Single changes to a nanobody against a DUF3024 protein

The target is a DUF3024 domain-containing protein from Bacteroidota, possibly just one domain of it: MLNLAKEFKHIISSLKILKYVNERTLFTCKVIITFYNKSTLSVKEYRFANKERKYSFHWMDKNHKMIIRWDNAEHWKNISTFPHHKHIGKNVFPTTEITLEQVLIEIEKHINRPKN

The starting binder is a nanobody: QVQLVESGGGLVQAGGSLRLSCAASGRTSSIDEMGWFRQAPGKEREFVAVVDVLFGITDYAHSVKGRFTISRDNAKNTVYLQMNSLKPEDTAVYYCAVRGYYSLPGEFDYWGQGTQVTVSS

Predicted structure:
């Protein structure tokens, strides 16, 4: 977590840790990241003793409207990348399992995109 | 934008059980977490239990672990608190609360009116 915050500090205006537990049988991470464009990313990640990983990366604009959410909740069994998927608007799309670093790379691309 | 309606409070003897319900309506698609808080007379409001909407993962205050169970009905946007082995110190007004994805860390945005739970010795 801290290494990623340093790597992306050029786009991150603040980072607040809500919960961080790193134990033998349970990892829990809940973080809010605010970017210089005033958008926010709500980060949730769990890892369990059976090595199961659950994650949600919920990216919102300055008005708190969802831009993209990446998650692996098992609600979309017909998606080719099940359980991994992303939400854009009201639509759900396939995406492979994703890390916070990959999400931050995607957000960086959007923030740096030239405005017409 | 979210309305919360609690029910299920009442008077019960120590060692007894109660089940609280909270139904959410309105703009429920933005709800990240649903939970229960309580406030005893002369005390500050305290956390009791929370469940995340997406995965159903729960967390509890230490004082209620093993006795209380939070659960959620996904289809009805309803959260429950099953309270077993009740003690007089569990006497309080119990509040349902929700936290949205846009909320500041640790802040619950919408609150119910509360339901009284009284545990007699």

The site lies mostly on the target's strands, with some adjoining loops, and mixes lysines with aromatic and aliphatic side chains. The nanobody meets it with all three CDR loops. Residues are numbered sequentially along each chain, not by an antibody scheme.

Every structure here, and every gain, loss or tie, is a computed estimate rather than a measurement. Each variant makes one change to the template, meaning the best design so far.

Problem: Leu104, in the binder's CDR3, has no steady contact with the target. What does Leu104Ile do?

Solution: Predicted affinity is about the same, and Leu104 stays. Isoleucine finds no lasting partner either, so exchanging these similar hydrophobic side chains probably matters little to the interface.

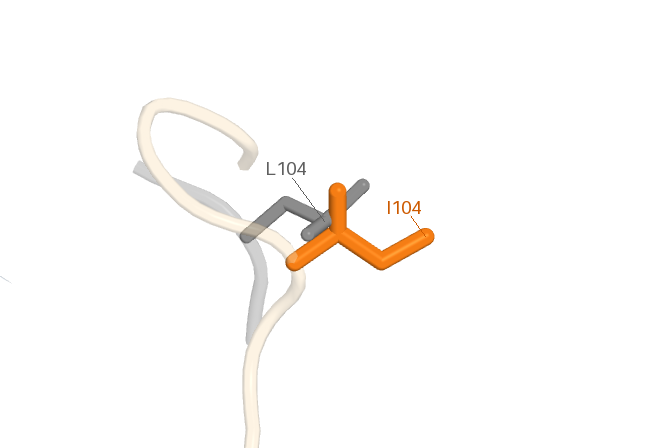
Leu104Ile, with the old side chain gray and the new one orange; target residues are blue in these close-ups, but none is near enough to appear here. The close-ups each come from a single predicted structure, whose polar contacts are dashed; the description keeps to bonds found in a majority of the models.

Problem: Leu54, in CDR2, rests against the target's Asp71 and Ala73. How does Leu54Met fare?

Solution: Predicted binding is essentially unchanged, so the template keeps leucine. Methionine holds the same contacts and reaches the target's Ser56 and Arg69, while the binder's Asp52 settles against target Lys44. Either nonpolar side chain seems to serve, and the extra reach brings no clear benefit.

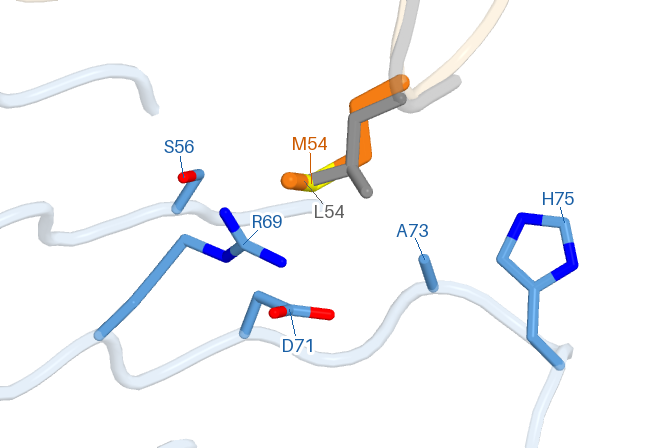
Leu54Met beside target Ser56, Arg69, Asp71 and Ala73.

Problem: Tyr102, in CDR3, leans on the target's His64. What comes of Tyr102Asn?

Solution: The variant ties with the template in predicted affinity and is not kept. Asparagine touches target Met60 and His64 and hydrogen-bonds to the latter, which may make up for losing the ring.

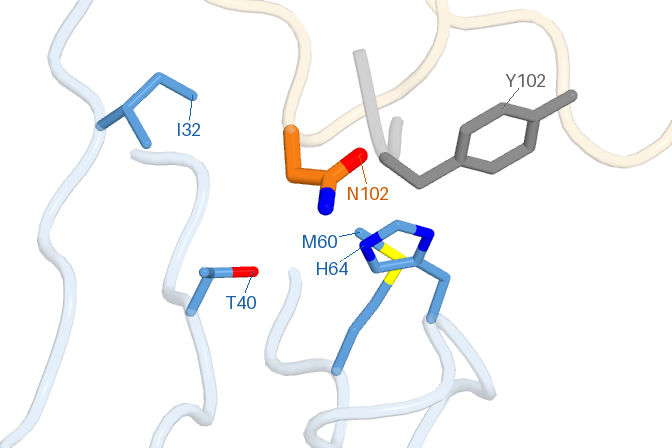
Tyr102Asn near target Met60 and His64.

Problem: Phe55, in CDR2, lies against the target's Lys54, Tyr55 and Ala73. What is the effect of Phe55Trp?

Solution: It is predicted to impair binding, and Phe55 stays. Tryptophan adds contacts with target Tyr46 and Ser56, but the binder's Glu33 loses its salt bridge to target Lys44. The larger ring may shift the binder enough to disturb that charge pair.

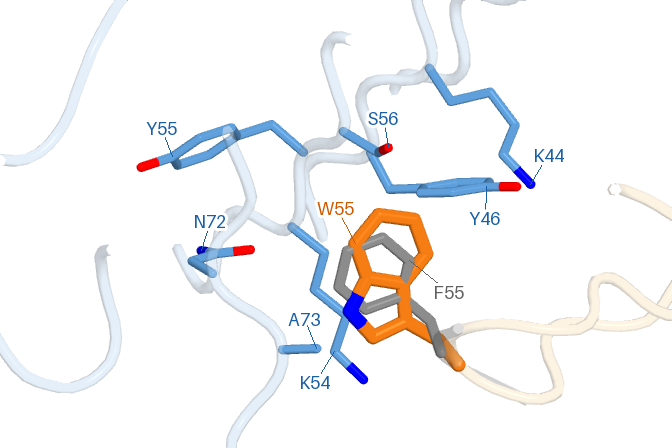
Phe55Trp among target Tyr46, Lys54, Tyr55, Ser56 and Ala73.

Problem: Pro105, in CDR3, sits on the target's Lys16, Leu18 and Ile32. What happens with Pro105Thr?

Solution: Predicted affinity is higher, and this variant becomes the template. Threonine only grazes those residues, but the binder's neighboring Leu104 now rests on target Thr40. Removing proline's backbone constraint may let the loop settle more favorably.

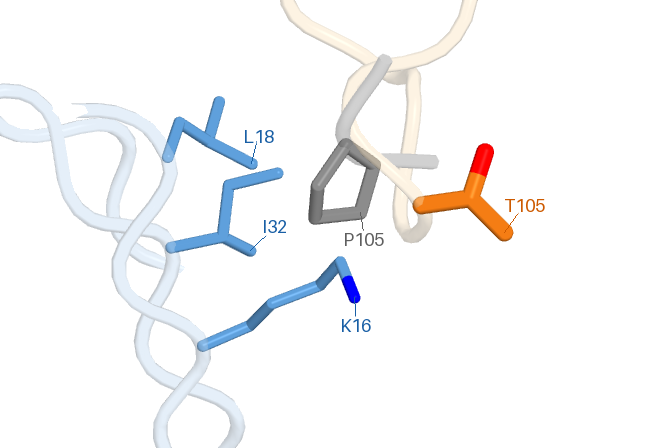
Pro105Thr facing target Lys16, Leu18 and Ile32.

Problem: Tyr101, in CDR3, contacts the target's His58 and Met60. How does Tyr101His compare?

Solution: This variant is a poorer predicted binder and is dropped. Histidine keeps the contact with His58 but not with Met60. It is shorter than tyrosine and may fit this partly polar patch less fully.

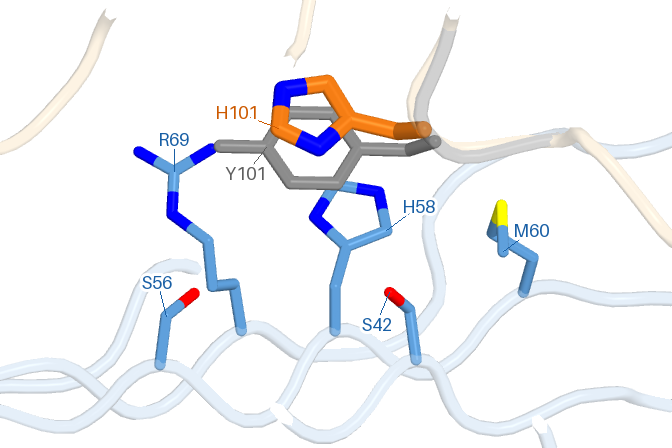
Tyr101His near target Ser56, His58, Met60 and Arg69.

Problem: The binder's Leu54 still lies on target Asp71 and Ala73. What does Leu54Gln do?

Solution: The variant is predicted to bind more weakly, so leucine remains. Glutamine hydrogen-bonds to target Ser56 and Asp71, but the Ala73 contact goes, as does the salt bridge from binder Glu33 to target Lys44. Polar groups must shed water to pair up, and the new bonds probably do not repay the lost nonpolar packing and charge pair.

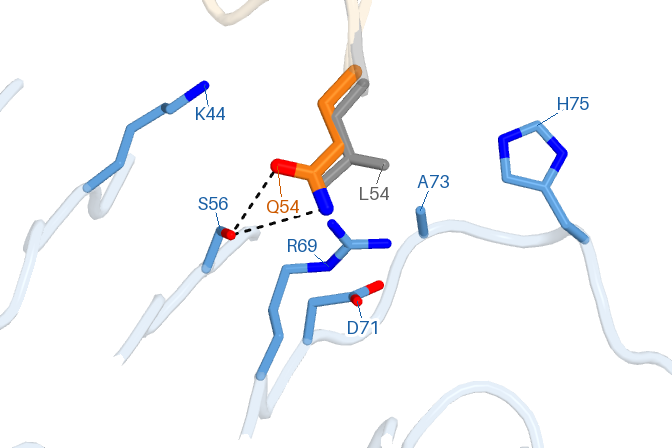
Leu54Gln with target Lys44, Ser56, Asp71 and Ala73.

Problem: In the current template, binder Phe55 touches target Tyr46 as well as Lys54, Tyr55 and Ala73. What follows from Phe55Val?

Solution: Predicted affinity is much lower, and the change is discarded. The complex cannot be modelled reliably, so there are no new contacts to interpret. Valine is plausibly too small to replace the ring; with tryptophan also falling short, phenylalanine looks like the right size.

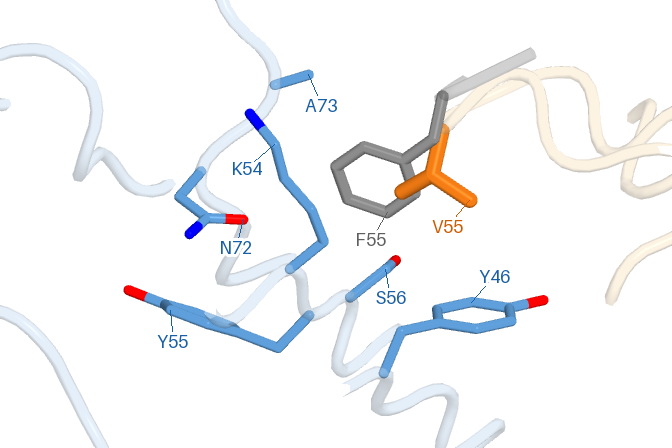
Phe55Val with target Tyr46, Lys54, Tyr55 and Ala73.

Problem: Asp52, in CDR2, forms a salt bridge with the target's Lys44. How does Asp52Ser fare?

Solution: It is a far poorer predicted binder, and Asp52 stays. Serine merely brushes target Tyr46. The binder's Leu54 picks up target Arg69, while its Tyr102 loses a contact with target Met60 that the template has. Losing the negative charge beside Lys44 is the likeliest cause.

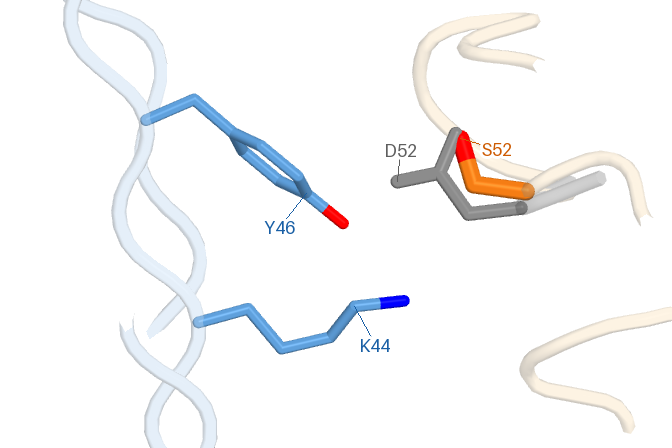
Asp52Ser beside target Lys44 and Tyr46.

Problem: Asparagine has much the shape of aspartate, without the charge. With binder Asp52 paired to target Lys44, what does Asp52Asn do?

Solution: Predicted affinity is lower, though the fall is smaller than with serine, and the template stands. Asparagine makes only glancing contact with target Lys44 and Tyr46. Binder Glu33 also loses its bridge to Lys44, and binder Tyr102 leaves target Met60. Shape alone is apparently not enough here.

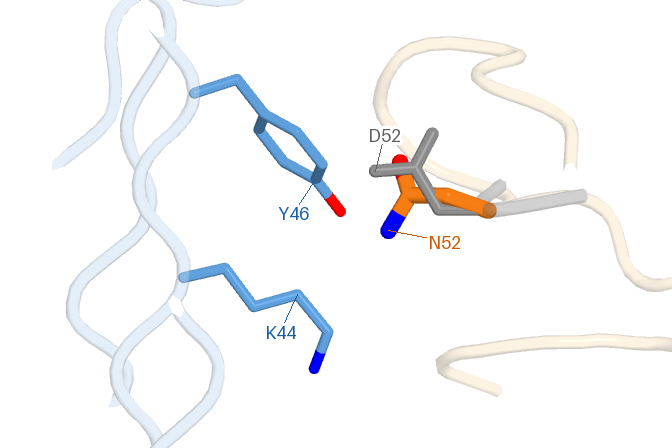
Asp52Asn beside target Lys44 and Tyr46.

Problem: Binder Tyr101 lies against target His58 and Met60. What is the result of Tyr101Phe, which removes its hydroxyl?

Solution: The change is predicted to impair binding severely and is not kept. No dependable model of the complex emerges. This suggests that the hydroxyl matters, perhaps because polar target residues such as Ser56 and Arg69 are nearby, but tyrosine's modelled contacts show no hydrogen bond to explain it.

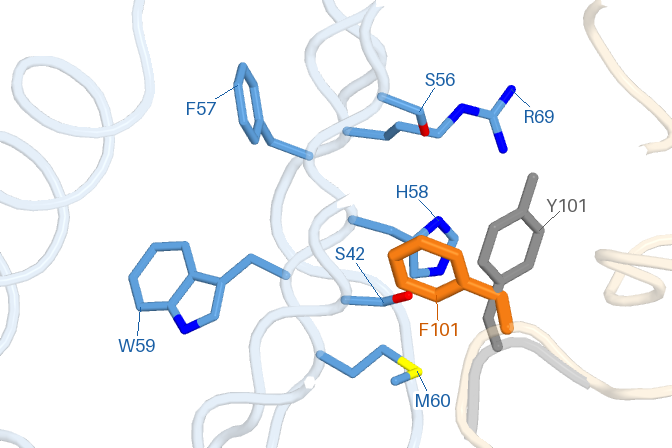
Tyr101Phe laid onto the template's pose, with target Ser56, His58, Met60 and Arg69.

Problem: Asp59, in CDR2, makes a salt bridge to the target's Lys19. What happens with Asp59Tyr?

Solution: This variant is predicted to bind more weakly, so aspartate is retained. Tyrosine lies along Lys19 and hydrogen-bonds to target Thr28, while binder Tyr102 loses touch with target Met60. The new contacts seem a poor trade for the charge pair.

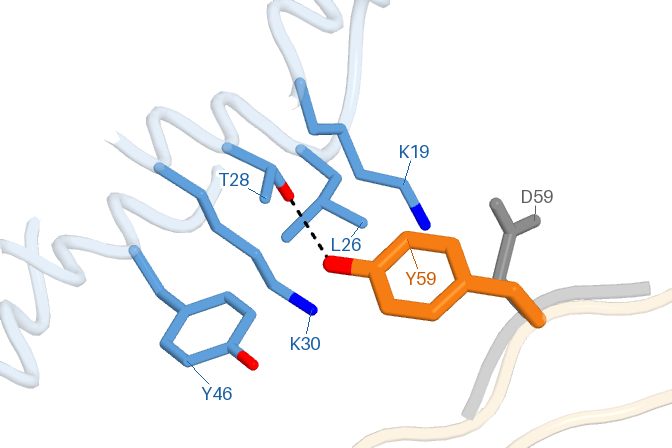
Asp59Tyr near target Lys19 and Thr28.

Problem: What about Asp59Gly, at the same binder position paired with target Lys19?

Solution: Predicted affinity is lower, and Asp59 again stays. Glycine makes no lasting contact with the target. Since a large neutral side chain and no side chain both fall short, the missing charge is the probable common cause.

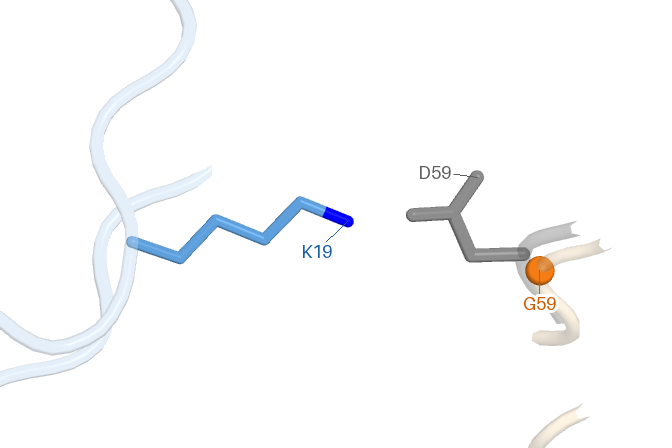
Asp59Gly opposite target Lys19.

Problem: In the current template, binder Leu104 rests on the target's Thr40. What does Leu104Arg do?

Solution: It is predicted to improve binding and joins Pro105Thr in the template. Arginine keeps the Thr40 contact and hydrogen-bonds to the backbone of target Lys38. Its long stem can pack as leucine does, while its tip offers a donor that leucine and isoleucine lack, which probably accounts for the gain.

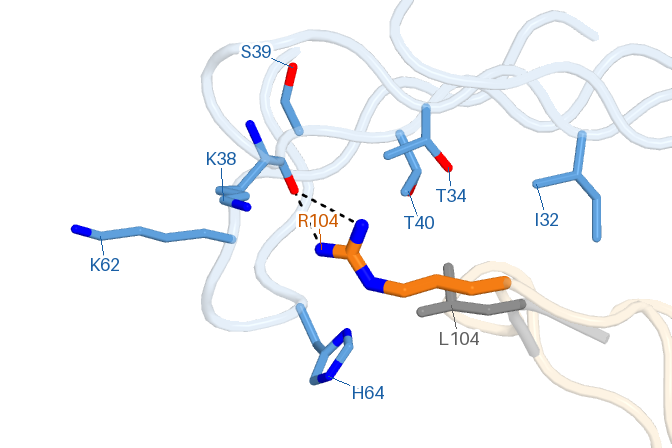
Leu104Arg with target Lys38, Thr40, Lys62 and His64.

Problem: Binder Leu54 keeps its place on target Asp71 and Ala73. How does Leu54Pro compare?

Solution: The variant is predicted to bind far more weakly and is dropped. Proline only skims target Lys44, Ala73 and His75. The template's close approach of binder Arg99 to target Lys30, both positive, disappears, but any relief is outweighed. Proline probably lacks the reach of leucine or methionine and may distort CDR2.

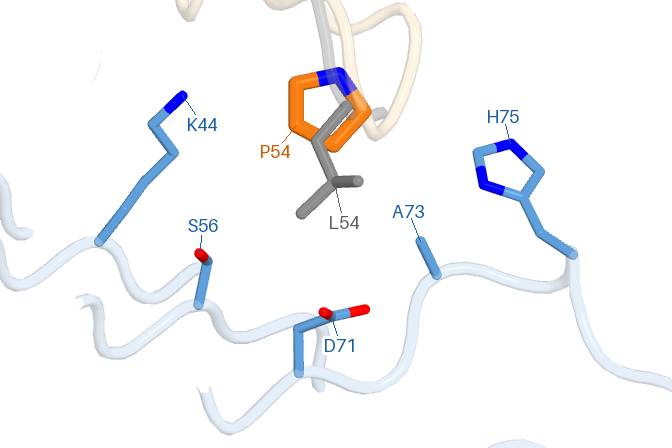
Leu54Pro near target Lys44, Asp71, Ala73 and His75.

Problem: Binder Tyr101 now sits mainly on target His58. What comes of Tyr101Gly?

Solution: Predicted affinity is much lower, so tyrosine stays. Glycine hardly meets target His58 or Met60, and binder Asp52 no longer packs against target Lys44. CDR3 finds other contacts: Tyr102 makes a backbone hydrogen bond with target His64, and Arg104 touches His64 and bonds to the backbone of target Lys62. These apparently cannot replace the tyrosine, whose loss may also loosen the loop.

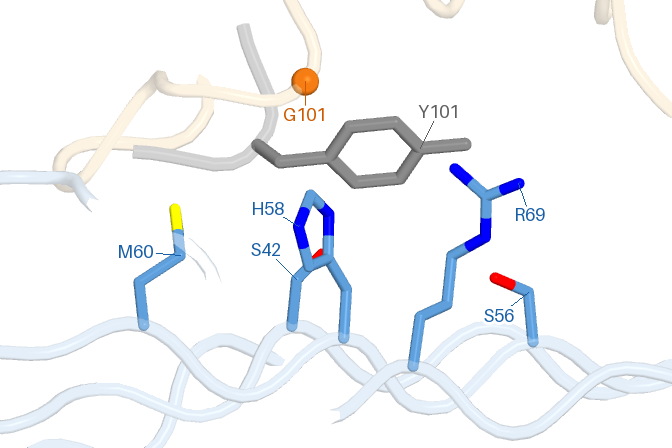
Tyr101Gly with target His58, Met60 and Arg69.

Problem: Ser103, in CDR3, lightly brushes the target's Ile32. What is the effect of Ser103Ala?

Solution: The variant is a poorer predicted binder, and serine is kept. Alanine touches Ile32 just as lightly, and binder Tyr101 regains target Met60. These contacts do not explain the decline.

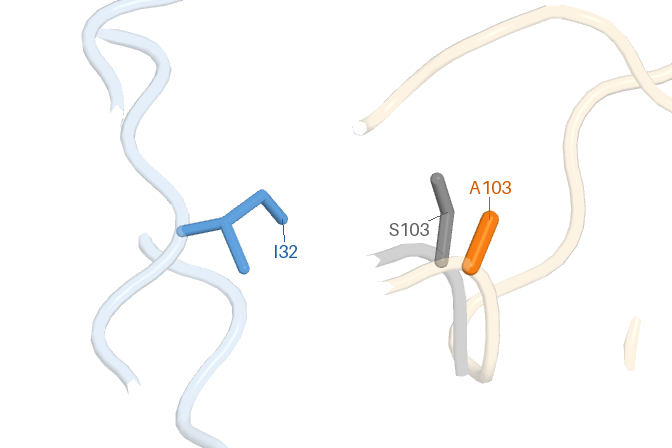
Ser103Ala beside target Ile32.

The best design overall carries Leu104Arg + Pro105Thr. It is a far better predicted binder than the starting nanobody, though its modelled interface is only moderately certain.

Its sequence is: QVQLVESGGGLVQAGGSLRLSCAASGRTSSIDEMGWFRQAPGKEREFVAVVDVLFGITDYAHSVKGRFTISRDNAKNTVYLQMNSLKPEDTAVYYCAVRGYYSRTGEFDYWGQGTQVTVSS

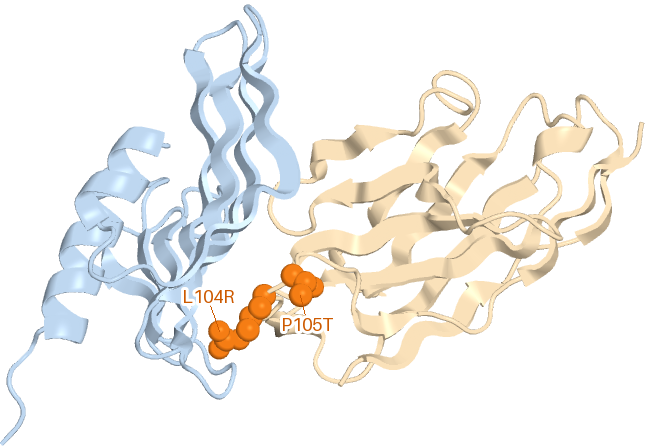
The final complex, with the target pale blue, the binder pale orange and the side chains that differ from the start as orange spheres.

Against this target, the predictions favor acidic side chains facing the lysines: binder Asp52 at target Lys44 and Asp59 at Lys19. Binder Asp32 and Glu33 also pair with Lys44, and Glu33 with Lys30, though neither was varied. In CDR2 they favor leucine or methionine at 54, against target Asp71 and Ala73, and phenylalanine at 55, against Tyr46, Lys54, Tyr55 and Ala73. The untested binder Ile57 covers target Tyr46 and Phe48.

In CDR3, the predictions favor tyrosine at 101 against target His58, serine at 103, arginine at 104 reaching the backbone of target Lys38, and threonine over proline at 105. Position 102 accepts tyrosine or asparagine. They argue against neutralizing Asp52 or Asp59, putting glutamine or proline at 54, resizing Phe55, and trimming Tyr101 even by its hydroxyl. Added contacts alone are a poor guide, especially when they come at the cost of a salt bridge.